The site on translation initiation factor IF-3 posed a mixed chemical problem: a largely helical surface where acidic and basic side chains lay among hydrophobic ones. A binder had to cover the nonpolar groups while leaving the charges either paired or exposed to water. All structures and binding outcomes here were computational predictions, and none was measured experimentally.

Target sequence: MCKIMDYGKFKYEQDQKAREARKNQQQTVVKEQKFRPKISDNDYETKKGNVVRFLEKGSKVKVTIMFRGREQSRPELGFRLLERLADDVQEYGVVETRAKQDGRNMTMVLGPVRKGKK

Starting nanobody sequence: EVQLVESGGGVVQPGGSLRLSCAASGFTIGIRSMYWYRQAAGIERELIASINKFGWELYVDSVKGRFTISRDNSENTMYLQMNSLRAEDTGLYYCAADERYTGYPPPNRPEYWGQGTLVTVSS

Structure prediction before any mutation:
């Protein structure tokens, strides 16, 4: 059975990694990439490229969908965008925090893939 | 040759429960986004819940806390558990699925649809 990892499980895993990182004197970097729920192909590709570059450099990426005005009545547009992005970048990143709607925003967090390319 | 077949609709009293099923054939449900839509008389179909290949669940506000989407990959079947049903939940419930796409923007609506199963909440 494959269940989405909720924030509680993600937090626990992050706490364990943070303890190990402090002992090894490494700092986790979190970058943010913002999207609108309706986005042009060009802008999507540019922002996807940024996400991939951040992940390749070992950063976590907080992806934020910003809803404005009447877009707020269409949360599925953001959900589909985040799902598509997670799929598009799956060689470079894994979802660490699933898509979550909070007010005007929808966010997810991607962490870099440890295996890299083979 | 993708088919989605809904079942489990019926008549229930307010406060009652129903469990809808969506049996899929011609593809594997665990690798695609799956949706439940609802259509009340005179209204366009509206998303009520979805589950994607990562297991993320989305619910619209009107059903949060009352409805639960789930799937059983071994049965290739998606479910909608509906509790605390209200008169306004009456409608035709559709199972739907995305096609795998590489293009943008994302499609405005899912590619594959079932024929729907009727849920009536009345005394």
């Amino acid at each position: 059975m494959c269940k989405i990892m909720d924030y509680g499980k993600f937090k626990y895993e992050q706490d364990q990694k943070a303890r190990e990182a402090r002992k090894n004197q490494q700092q986790t970097v979190v970058k943010e990439q913002k999207f609108r729920p309706k986005i042009s192909d060009n802008d999507y590709e540019t922002k996807k490229g940024n996400v991939v570059r951040f992940l390749e450099k070992g950063s976590k990426v907080k992806v934020t969908i910003m809803f404005r005005g009447r877009e707020q009545s269409r949360p599925e547009l953001g959900f589909r965008l985040l799902e598509r992005l997670a799929d598009d970048v799956q060689e470079y990143g894994v979802v660490e925090t699933r898509a979550k709607q909070d007010g005007r925003n929808m966010t997810m967090v991607l962490g870099p893939v440890r295996k890299g390319k083979k | 040759e993708v088919q989605l077949v809904e079942s489990g609709g019926g008549v229930v009293q307010p406060g009652g429960s129903l469990r809808l099923s969506c049996a899929a054939s011609g593809f594997t449900i665990g690798i695609r986004s799956m949706y439940w839509y609802r259509q009340a008389a005179g209204i366009e179909r509206e998303l009520i819940a979805s589950i994607n290949k990562f297991g993320w669940e989305l619910y619209v506000d009107s059903v949060k806390g009352r409805f639960t989407i789930s799937r059983d990959n071994s049965e290739n079947t998606m479910y909608l558990q509906m509790n605390s049903l209200r008169a306004e939940d009456t409608g035709l419930y559709y199972c739907a699925a995305d096609e795998r796409y590489t293009g943008y923007p994302p499609p405005n609506r899912p590619e594959y649809w079932g024929q729907g199963t009727l849920v009536t909440v009345s005394s």

Numbering ran sequentially along each chain, without an antibody scheme. Every replacement was made in the nanobody, on the best design so far, called the parent sequence.

## Design 1

Together, Asn52→His, Trp56→Ser and Pro107→Leu were a large predicted loss for binding. In the parent's CDR2, Asn52 had rested against target Glu83, and Trp56 had covered a largely hydrophobic patch including target Phe79, Leu82, Val95 and Met108. In CDR3, the Pro107 backbone had hydrogen-bonded to target Arg80. The variant could not be placed reliably, and no single replacement could be blamed.

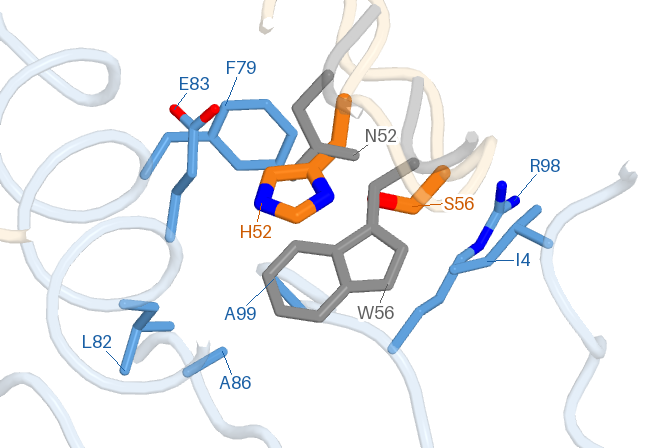
Trp56→Ser and Asn52→His overlaid on the parent pose near target Phe79, Leu82 and Glu83, with old side chains gray, new ones orange and target residues blue. Here and below, any dashes link polar atoms that lie close in one sampled model; the description keeps to bonds found in a majority of the models.

## Design 2

With Asn52→Arg, Phe54→Met and Pro107→Tyr, the binder was predicted to grip far more loosely than the parent sequence. The original residues had contacted target Glu83, Ala86 and Arg80, respectively. No dependable pose emerged, leaving their individual effects unresolved.

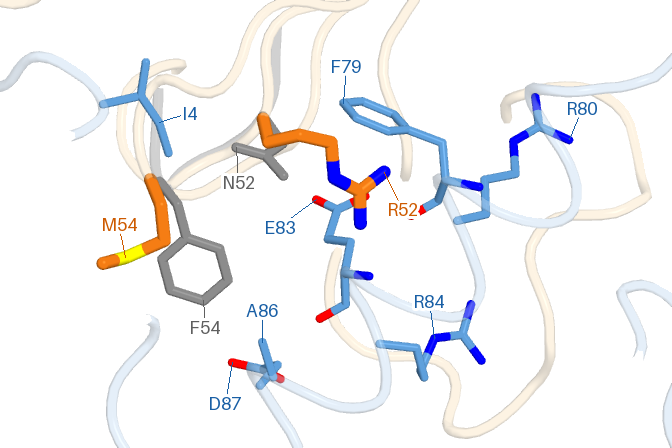
Asn52→Arg and Phe54→Met overlaid on the parent pose near target Glu83, Ala86 and Asp87.

## Design 3

The Asn52→Tyr variant, modelled with the target, seemed no different as a binder. The ring kept the contact with target Glu83 and reached target Phe79 and Arg80, while binder Lys53 also settled against Glu83. There appeared to be room for a larger side chain, but the extra contact brought no evident benefit, and Asn52 stayed.

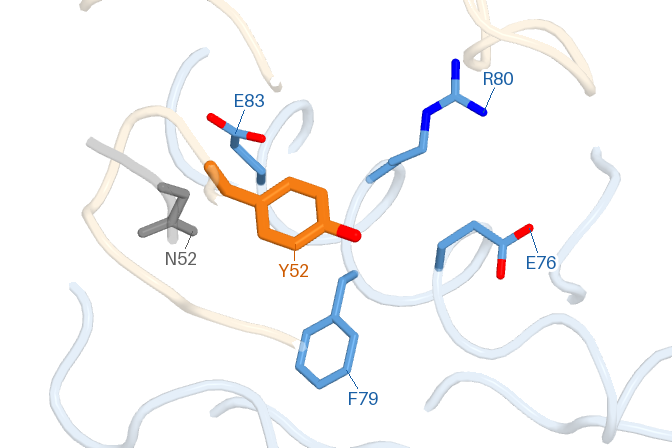
Asn52→Tyr beside target Phe79, Arg80 and Glu83.

## Design 4

Tyr104→Trp was a large loss for computed binding. This CDR3 tyrosine had lain against target Tyr44 and Arg84, whereas the variant had no well-defined placement. The bulkier indole may have fitted that surface poorly.

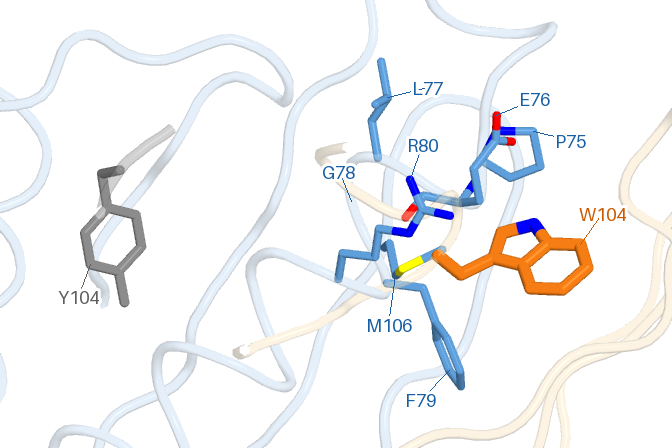
Tyr104→Trp superimposed on the parent pose, with target Glu76, Phe79 and Arg80.

## Design 5

Once Trp56→Met was made, the binder was expected to hold the target much more loosely. The indole had spanned target Phe79, Leu82, Glu83, Val95, Arg98, Ala99 and Met108, bridging helix and strand. With methionine the pose became uncertain, suggesting that a flexible hydrophobic chain could not substitute for a broad, rigid ring.

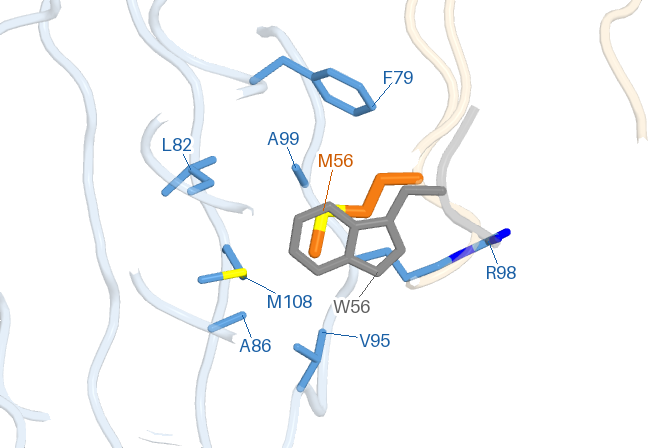
Trp56→Met among target Phe79, Leu82, Val95 and Met108.

## Design 6

The modelled Trp56→Glu variant appeared to be a far weaker binder. It yielded no trustworthy pose. Glutamate would have removed the ring and brought a charge to the mostly nonpolar patch, probably at a high cost in lost hydration.

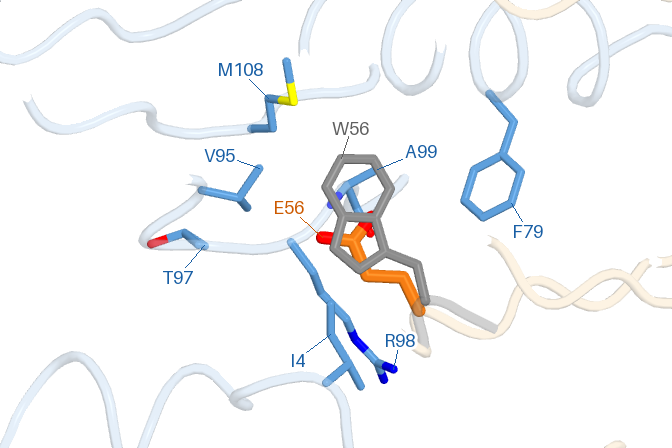
Trp56→Glu overlaid on the parent pose near target Phe79, Val95 and Arg98.

## Design 7

Leu58→Val was a predicted loss for binding. This CDR2 leucine had leaned on target Phe79, and the variant's contacts could not be established. Valine, shorter and branched closer to the backbone, perhaps reached the ring less well.

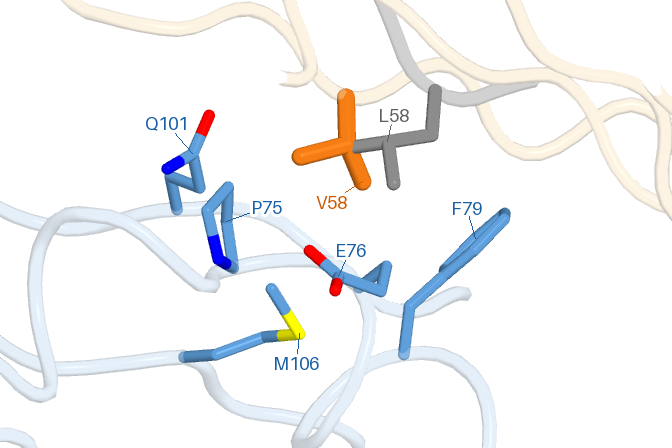
Leu58→Val near target Pro75, Glu76 and Phe79.

## Design 8

After Asn108→Glu, the predicted grip was looser than that of the parent sequence. Asn108, in CDR3, had only grazed target Arg74 and Arg80. An acid might have complemented those arginines, but the variant had no reliable pose, and the contacts did not explain the loss.

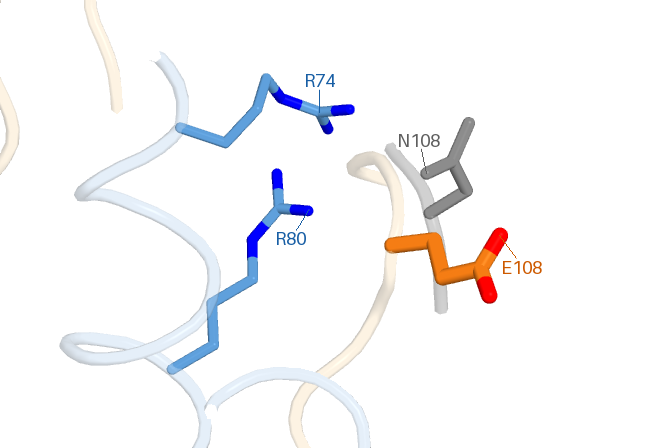
Asn108→Glu superimposed on the parent pose beside target Arg74 and Arg80.

## Design 9

The variant carrying Trp56→Tyr, Asp98→Glu and Pro107→Glu seemed a much weaker binder when modelled. It shrank the ring over the hydrophobic patch, lengthened a CDR3 acid with no persistent target contact, and removed the proline whose backbone bonded to target Arg80. Its placement was uncertain. The loss was consistent with a need for Trp56, although tyrosine was not tested there alone.

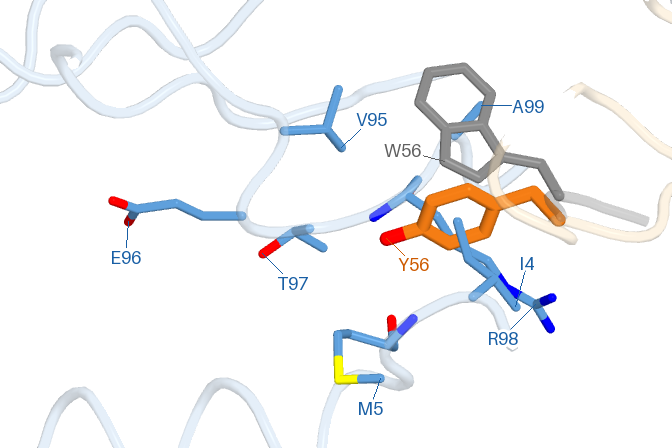
Trp56→Tyr overlaid on the parent pose near target Val95, Arg98 and Ala99.

## Design 10

Tyr104→Asp was predicted to be roughly binding-neutral. Aspartate lost the packing against target Tyr44 and only brushed target Arg84, but binder Pro105 now lay against that arginine, possibly compensating. The position seemed to tolerate a small acid better than a larger ring. The parent sequence stayed.

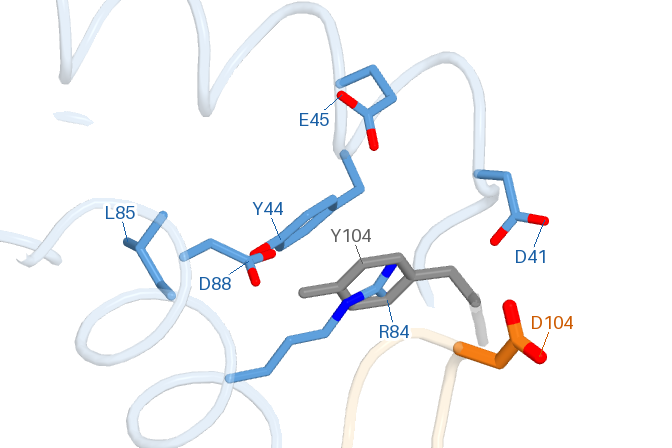
Tyr104→Asp near target Tyr44 and Arg84.

## Design 11

With Arg100→Tyr, the binder was expected to grip about as tightly as before. Neither side chain at this CDR3 position made lasting contact with the target, which probably explained the indifference. The replacement was not kept.

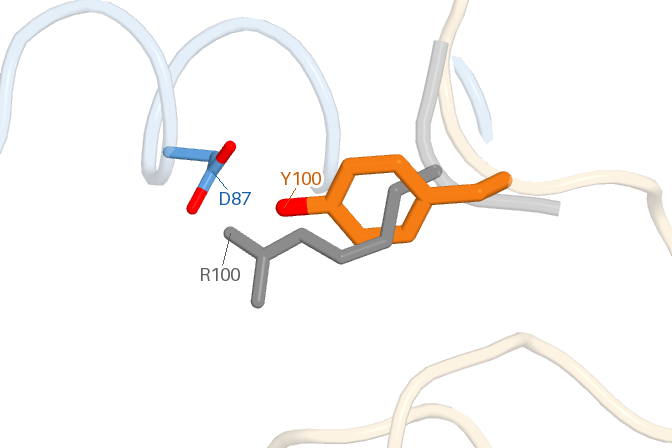
Arg100→Tyr shown with target Asp87.

## Design 12

The Phe54→Tyr variant, modelled in the complex, seemed a stronger binder. The CDR2 phenylalanine had touched target Ala86; tyrosine instead lay against target Glu83 and Asp87 and hydrogen-bonded to Asp87. The added hydroxyl likely helped by offering the carboxylate a donor while preserving an aromatic surface. This design became the parent sequence.

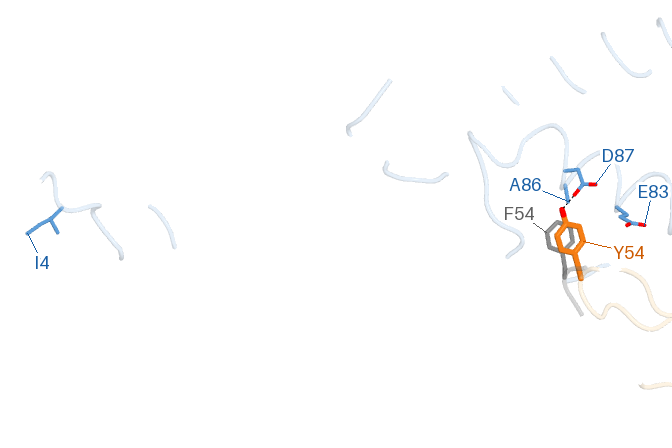
Phe54→Tyr beside target Glu83, Ala86 and Asp87.

## Design 13

Tyr104→Arg, Pro105→Arg and Arg109→Pro, all in CDR3, were together a large predicted loss. In the new parent, Tyr104 had hydrogen-bonded to the backbone of target Pro37 and nestled against target Ile39, Leu81 and Arg84. Binder Pro105 had lacked a stable contact, and binder Arg109 had just reached target Arg74. No convincing pose remained. Repulsion near target Arg84 or an altered loop shape could have contributed.

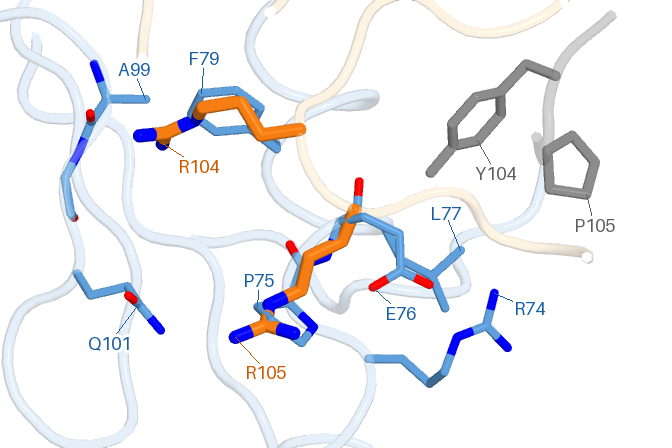
Tyr104→Arg and Pro105→Arg overlaid on the parent pose, with target Arg74, Glu76 and Phe79.

## Design 14

Once Ser33→Ile, Gly103→Pro and Asn108→Asp were made, the binder was predicted to grip more tightly than the parent sequence. In CDR1, Ile33 traded serine's hydrogen bond to target Glu83 for packing against target Phe79, Arg80 and Glu83. Binder Asn52 now hydrogen-bonded to Glu83, while binder Ser50 and Lys53 gained contact with target Phe79 and Glu83, respectively.

In CDR3, Pro103 lost glycine's faint contact with target Arg84, and Asp108 kept the backbone hydrogen bond to target Arg74 that Asn108 had made in this parent. Better nonpolar coverage, a stiffer loop and favorable charge were all plausible contributors, but none was isolated. All three replacements were carried forward.

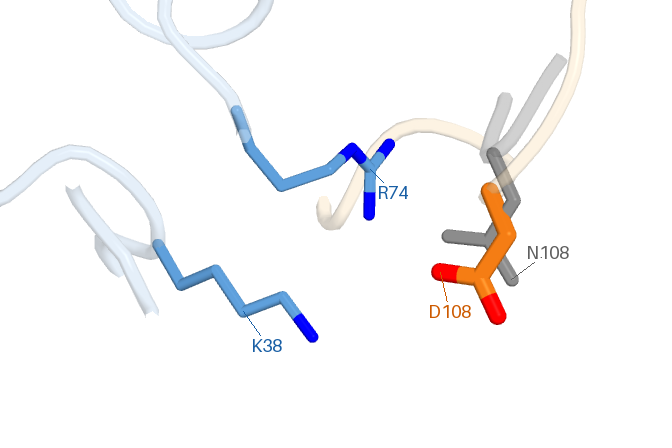
Asn108→Asp near target Lys38 and Arg74.

## Design 15

On this parent, the modelled Trp56→Met variant seemed a weaker binder. Methionine still met target Phe79, Val95, Arg98, Ala99 and Met108, but no longer reached Leu82 or Glu83. Hydrogen bonds from binder Asn52 to target Glu83 and binder Lys64 to target Gln101 also disappeared, although binder Tyr54 gained contact with target Ala86. Incomplete coverage of the patch probably unsettled neighboring interactions, and Trp56 stayed.

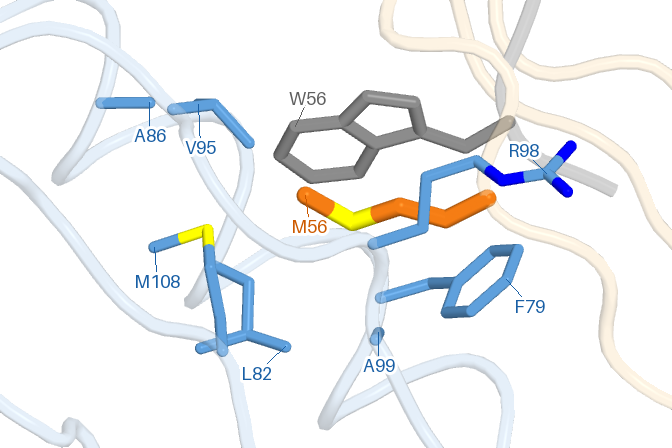
Trp56→Met among target Phe79, Leu82, Arg98 and Met108.

## The resulting nanobody

Design 14 was the best overall, carrying Ser33→Ile, Phe54→Tyr, Gly103→Pro and Asn108→Asp. It was predicted to bind far better than the starting nanobody, with moderate confidence in its interface.

Final sequence: EVQLVESGGGVVQPGGSLRLSCAASGFTIGIRIMYWYRQAAGIERELIASINKYGWELYVDSVKGRFTISRDNSENTMYLQMNSLRAEDTGLYYCAADERYTPYPPPDRPEYWGQGTLVTVSS

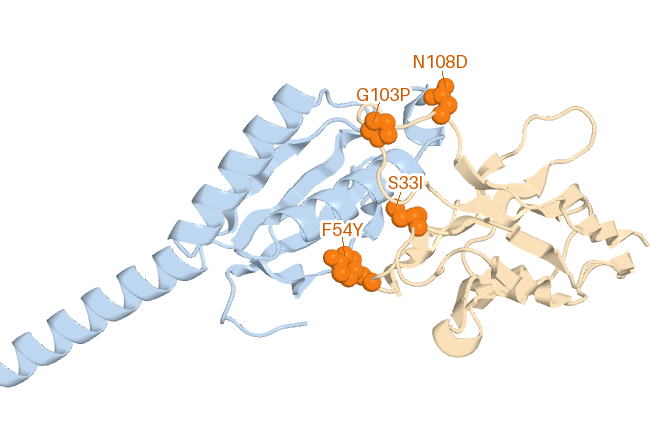
The whole final complex, with the target pale blue, the binder pale orange and side chains that differ from the start as orange spheres.

## What the predictions favored

The predictions favored an interface built around CDR2: tryptophan at binder position 56 across the hydrophobic patch, leucine at 58 against target Phe79, and tyrosine at 54 donating a hydrogen bond to target Asp87. Isoleucine at binder position 33 added packing, though it was tested only alongside Pro103 and Asp108.

Around this core, the target's charged residues had polar partners. Binder Asn52 hydrogen-bonded to target Glu83, and binder Lys53 formed a salt bridge with target Asp87. Target Arg80 met binder Tyr35, Asp98 and the Pro107 backbone.

The predictions disfavored smaller or charged side chains at binder position 56, valine at 58, tryptophan at 104 and glutamate at 108. Every design that replaced Pro107 or added arginines at 104 and 105 also fared poorly, though always with other changes present. Extra contact alone, as with tyrosine at 52, did not improve predicted binding.